Side-chain requirements of a minibinder against bacterial shikimate kinase

Target, bacterial shikimate kinase: MKSFCFIGLPHSGKSLFGRKISSIINKKYIDTDNIIKKKFNNNNLNDIILNKGEKQYLKEESKVIKHINKNNIILSTGGSAIYCKDGMNHIKNNLNCEIIYLKLSLKEFNNRLIDYNSRGIINPNNLSINNLYEERVYLYNMYKDISFDADNKVELYRKLIKYFN

Starting binder, 68 residues: MSELEKLEAELARLKKKESAVYAVARKNRDSMTKEIARAGFKQASPIRSRIRSVEERIEEVERRERRQ

A model of the two together, with the target as the first chain:
């Protein structure tokens, strides 16, 4: 039974399309951000990140990922999961997920980020937002099995439906 | 060769070069250290910067040709 994991930058549609696809192909949907929010009894992920600090947050994110032991699932991770080497190894090798990267262009990432405060974005090397984008793109491309352009949500959905059918 | 054809050929070349960097990273994933990952990011970043520059130039040329 094949499992899949959506990765990508914040606002790339991981949760939206992960949930839609899981319903269509009748697989259990797991979202690690929701598990984290429930674990710390806080619906605001940015508050959790700020309160714990980046290092501790990444440790907790890795723990959440590593405690997943279900087959035949659709999994969505937070944008920072690619900083959790042990977590990503667990997704690939223990859960046997095909890793799907939802790609945003720099322009579209900046556009979507302008609508939201960047407080609480994980930035372990204190990079500029453009260099953080490039670091994350490199890491997503290292872990992915396949990718889809996510700049246009309607076209992304059409491509995902085609891919899963 | 037209300017657009030259630019699109350069874009294809750069994308192939970018993909090669990621292929090496994936092959060595299990032995990856923070230092090796940073070196890989530094290798990929100028390629991606050049790709963006070429893509912007293609859009510029396409706009010019549409006006004519």

The site is a largely helical surface of the kinase. The binder's first helix lies across target Y138, N141, M142 and Y143, using Y22, A25, R26 and R29, and M32 in the following loop touches target M142 and K85. From the second helix, binder R38 hydrogen-bonds to N125 in a target loop, F41 rests on target E134, E135 and Y138, and R48 and R52 form salt bridges with target E134. All structures and binding effects described here are computed estimates, which only experiment could confirm. Each round mutates the working design, meaning the best design found up to that point, and is judged against it.

Round 1. If the binder undergoes R29→F, its complex with the target is predicted to form about as readily as before. The arginine, on the first helix, packs against target Y143 and hydrogen-bonds to the backbone of M142, but lies near the like charge of K92. Phenylalanine removes that charge, spreads over target K85, N89, M142 and Y143, and bonds to K85 through its backbone. Binder R26 takes over the bond to M142, while A25 loses its packing on Y138. Gains and losses appear to cancel, and R29 stays.

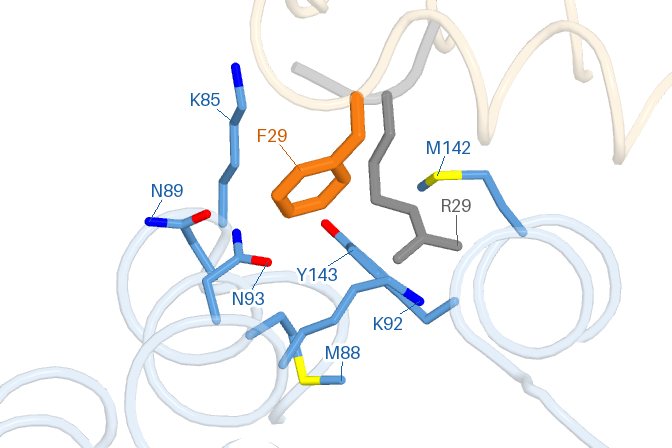
R29→F near target K85, N89, K92, M142 and Y143, with the old side chain in gray, the new one in orange and target residues in blue. Here and below, any dashes link polar atoms that lie close in one sampled model; only those that persist from model to model count as bonds in the text.

Round 2. The binder with V21→I should, by prediction, bind more avidly than the working design. Both side chains only graze target Y138 from the first helix, so the contacts do not explain the gain. Isoleucine's extra carbon may cover the edge of the ring a little better, or may favor the helix more than valine does. I21 is carried forward.

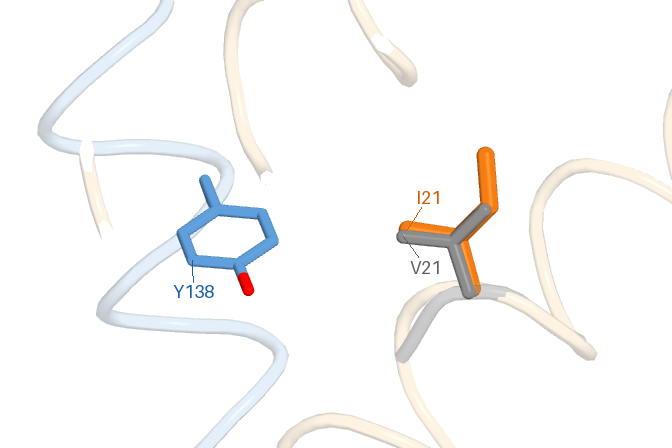
V21→I beside target Y138.

Round 3. After R52→Q, predicted binding is far worse than that of the working design. The arginine reaches from the second helix to form a salt bridge with target E134, whereas the shorter, neutral glutamine keeps no lasting contact with the target. Polarity alone is evidently insufficient here, and the position probably needs charge and reach. R52 is retained.

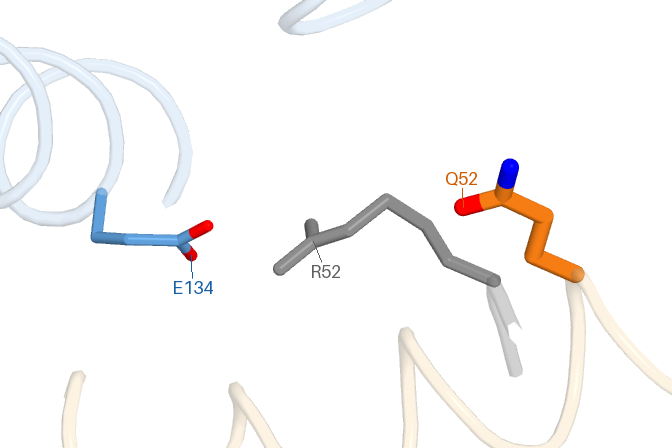
R52→Q with target E134.

Round 4. For R38→L, the computation gives much weaker binding. In the working design this second-helix arginine no longer holds a stable contact with the target, despite its bond to N125 in the starting model, and leucine makes none either. The contacts therefore offer no explanation for so large a loss. The mutation is not adopted.

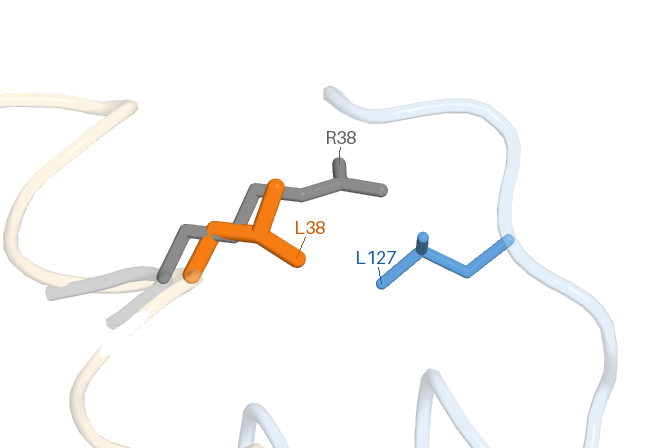
R38→L near target L127.

Round 5. Variant A37→K has a lower predicted affinity than the working design. The alanine, on the second helix, just brushes target Y138. Lysine brushes both Y138 and L139 without finding a charged partner, and added packing of binder R48 on target E134 does not make up the difference. A long, charged side chain plausibly sits poorly beside these mostly nonpolar residues, and A37 remains.

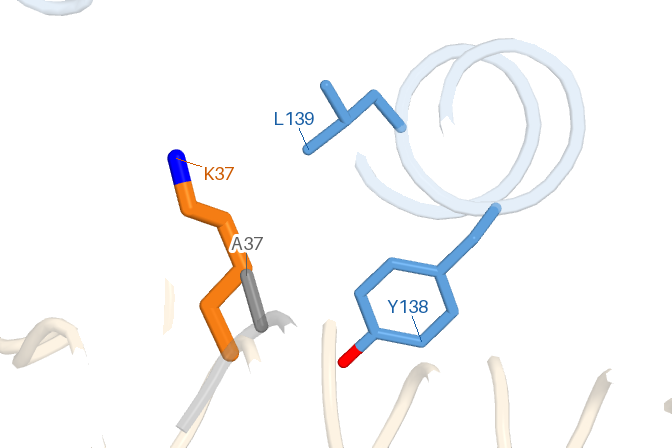
A37→K beside target Y138 and L139.

Round 6. With R29→K, the complex is expected to form less readily. Lysine keeps the charge and the packing on target M142 and Y143, but gives up the hydrogen bond to the M142 backbone, and binder M32 loses its own packing on M142. Since phenylalanine is tolerated here, neither the charge nor that particular bond seems indispensable. Lysine may simply lack both arginine's bonding geometry and the broad surface with which a ring can compensate. The arginine is kept.

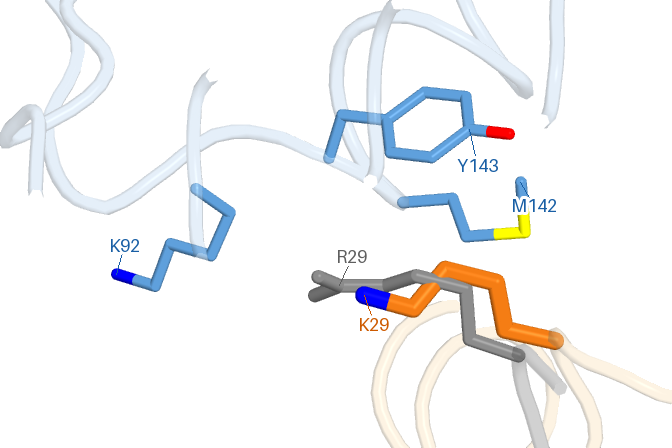
R29→K with target K92, M142 and Y143.

Round 7. The binder carrying A25→V is predicted to bind far less avidly than the working design. The alanine's methyl group fits against target Y138 and M142 from the first helix. With valine, the binder cannot be placed on the target with confidence, so its new contacts are unknown. A likely reading is that the space is too tight for a branched side chain, and A25 is left in place.

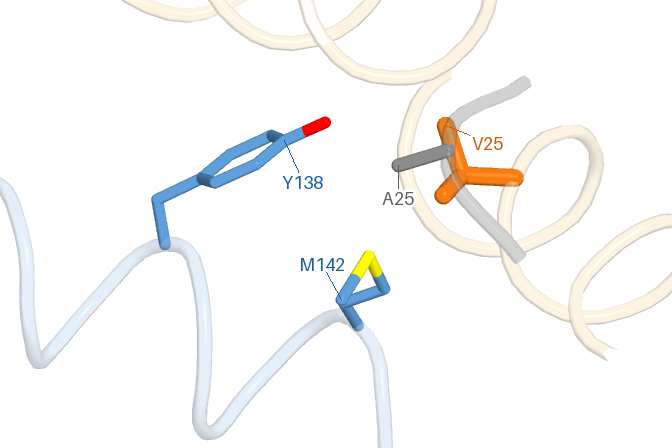
A25→V at target Y138 and M142.

Round 8. Following R48→S, modelled binding is much worse. This second-helix arginine forms a salt bridge with target E134, hydrogen-bonds to Y133 and lays its side chain against V137. Serine is too short to maintain any of these. Binder S45 and S49 pick up hydrogen bonds to E134, but neutral hydroxyls are apparently a poor substitute for a residue that supplies charge, bonding and packing together. R48 stays.

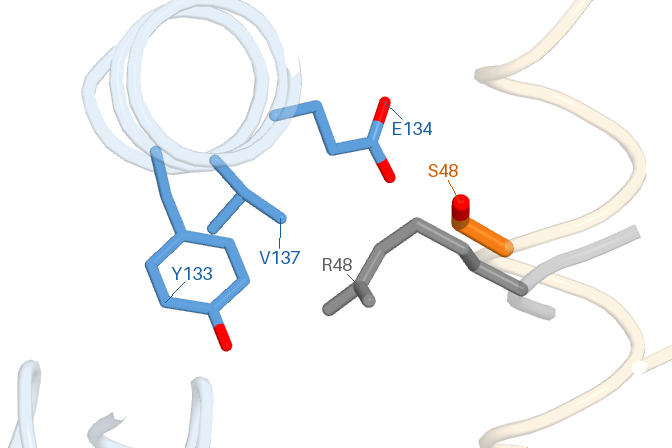
R48→S with target Y133, E134 and V137.

Round 9. The pair M32→A + R48→E yields far weaker computed binding, and no reliable arrangement of the complex emerges. In the working design, the loop methionine packs on target M142 and bonds through its backbone to K85, while R48 engages Y133, E134 and V137. Alanine would shorten the first side chain, and glutamate would put a negative charge next to target E134. Round 8 suggests that losing R48 could suffice for the decline, but the share of each mutation is unresolved. Neither is kept.

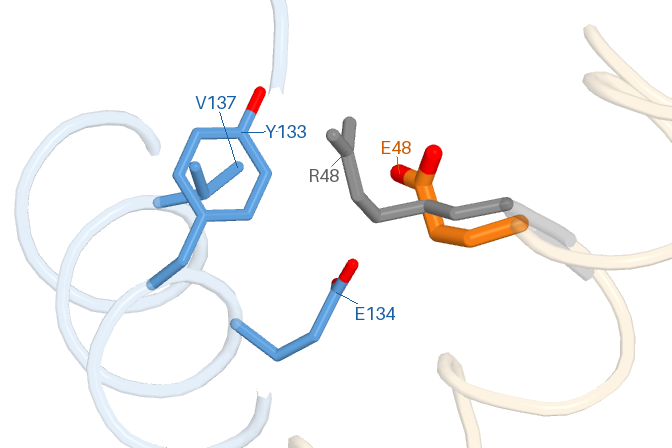
R48→E near target Y133, E134 and V137, with the variant laid onto the earlier design's pose.

Round 10. For variant A25→G, predicted affinity falls below that of the working design. Without the methyl group, the packing on target Y138 and M142 dwindles to a faint touch, and glycine may also loosen the helix. The penalty is smaller than with valine, which suggests a closely fitted space that tolerates underfilling better than overfilling. Alanine is again retained.

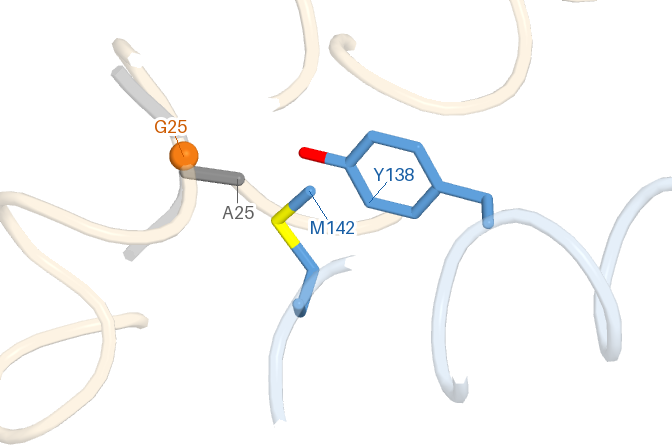
A25→G at target Y138 and M142.

Round 11. If the binder undergoes I21→V + S45→G, the modelled complex forms less readily. Position 21 still skims target Y138, and position 45, on the second helix, still skims E134. Binder R48 gains packing on E134, and nothing in these contacts accounts for the loss. The first mutation undoes the gain of round 2 and may be responsible, leaving the effect of the glycine uncertain. The working design is unchanged.

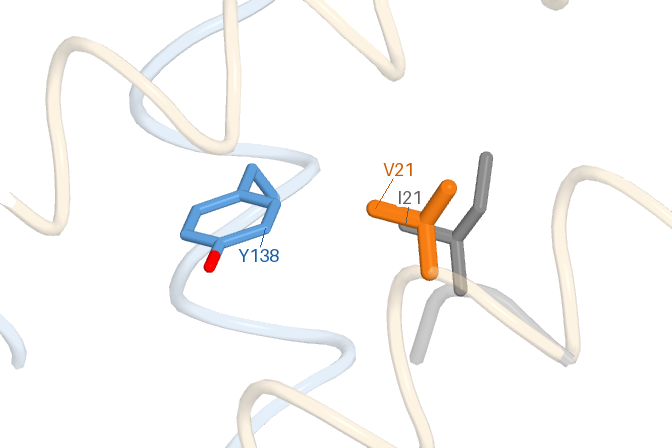
I21→V beside target Y138.

Round 12. With A25→F + S45→H, the binder is expected to bind far less avidly, and it adopts a different pose. The phenylalanine packs on target E134 and Y138, where alanine met Y138 and M142, and the histidine loses even serine's slight contact with E134. A ring too large for position 25 would be consistent with the valine result, although the histidine may also contribute. Both mutations are discarded.

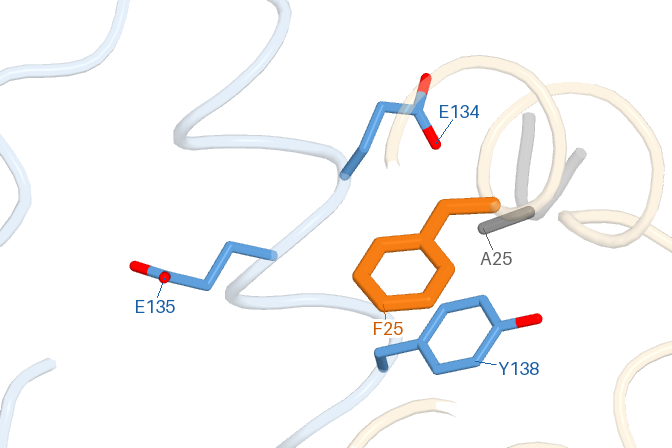
A25→F with target E134, E135 and Y138, the old binder being laid onto the new pose.

Round 13. After F41→T + S45→I, predicted binding is better than that of the working design. Threonine preserves the packing on target E134 and E135 but relinquishes the phenylalanine's contact with Y138. One helical turn along, isoleucine packs on E134, which serine hardly reached. The pair may distribute bulk more comfortably around the glutamates, whose carbon stems offer a surface for nonpolar contact. Neither mutation is tested alone, so the credit is shared and both are carried forward.

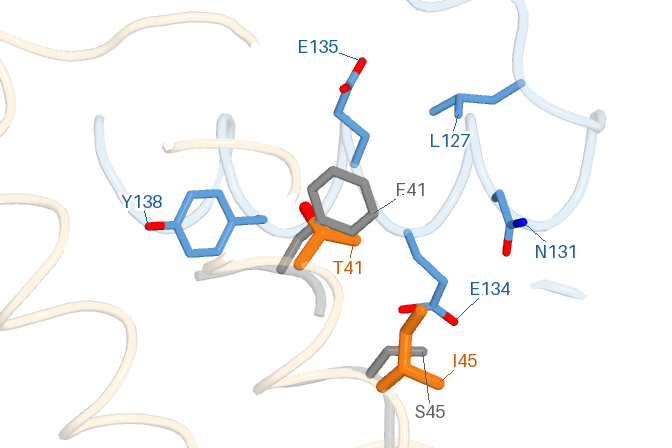
F41→T + S45→I with target L127, N131, E134, E135 and Y138.

Round 14. For R38→L, now made alongside T41 and I45, the computation gives much tighter binding. In this background the arginine packs on target N125 only, whereas leucine packs on both N125 and L127, a natural hydrophobic partner. Binder R52 also gains packing on target L106. The same mutation was strongly unfavorable in round 4, and the two backgrounds differ only at positions 41 and 45. Those changes presumably let the second helix settle where leucine can reach the target loop. L38 joins the working design.

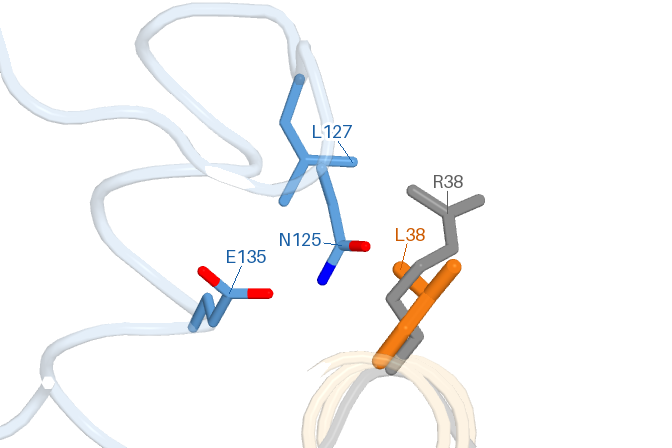
R38→L with target N125, L127 and E135.

Round 15. Variant T41→E shows a far lower predicted affinity. Threonine sits against target E134 and E135 without carrying a charge. Glutamate packs on E135 and Y138 but brings its negative charge close to that of E135, and the resulting repulsion is the likely cause. The disturbance spreads: binder I21 loses its packing on Y138, and K34 and L38 both lose their hold on N125. A regained bond from binder R29 to the M142 backbone does not offset this, and T41 stays.

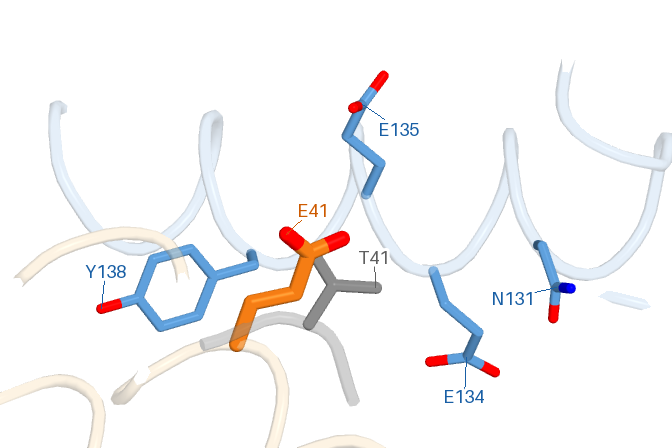
T41→E among target N131, E134, E135 and Y138.

Round 16. If the binder undergoes R29→P + R52→Q, the complex is predicted to form much less readily. Proline abandons the packing on target M142 and Y143, only grazes K85, and may distort the first helix. Glutamine forfeits both the salt bridge to E134 and the packing on L106. New hydrogen bonds from binder Y22 to N141 and from R26 to the M142 backbone do not compensate. R52→Q was already very costly alone in round 3, so the proline's contribution cannot be judged. Neither mutation is adopted.

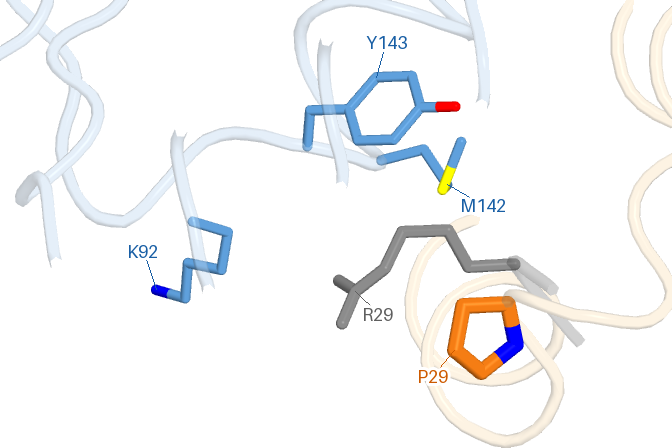
R29→P near target K92, M142 and Y143.

The best design overall is that of round 14, which carries V21→I + R38→L + F41→T + S45→I. Its interface is modelled with confidence, and its predicted binding is far better than that of the starting binder.

Final sequence: MSELEKLEAELARLKKKESAIYAVARKNRDSMTKEIALAGTKQAIPIRSRIRSVEERIEEVERRERRQ

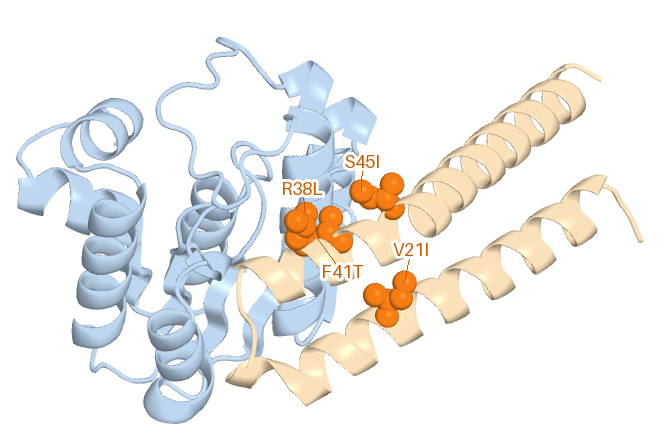
The whole final complex, with the target in pale blue, the binder in pale orange and the side chains that differ from the start as orange spheres.

The predictions favor a binder that answers target E134 with long, positive side chains at both 48 and 52, which also pack on target V137 and L106, respectively. Over target Y138 and M142 they favor a close fit, with alanine at 25 and isoleucine at 21. Binder Y22, R26 and M32 complete this patch in the model, though none is varied alone. Position 29 takes a large side chain that covers target M142 and Y143, with arginine and phenylalanine faring alike and lysine less well. Against target E134 and E135, the preferred pair is an uncharged threonine at 41 and isoleucine at 45, and leucine at 38, reaching target N125 and L127, is favored only in their company. The changes to avoid, on these predictions, are shortening or neutralizing R48 or R52, placing an acid next to the target glutamates, enlarging or removing the methyl group at 25, and putting lysine at 37.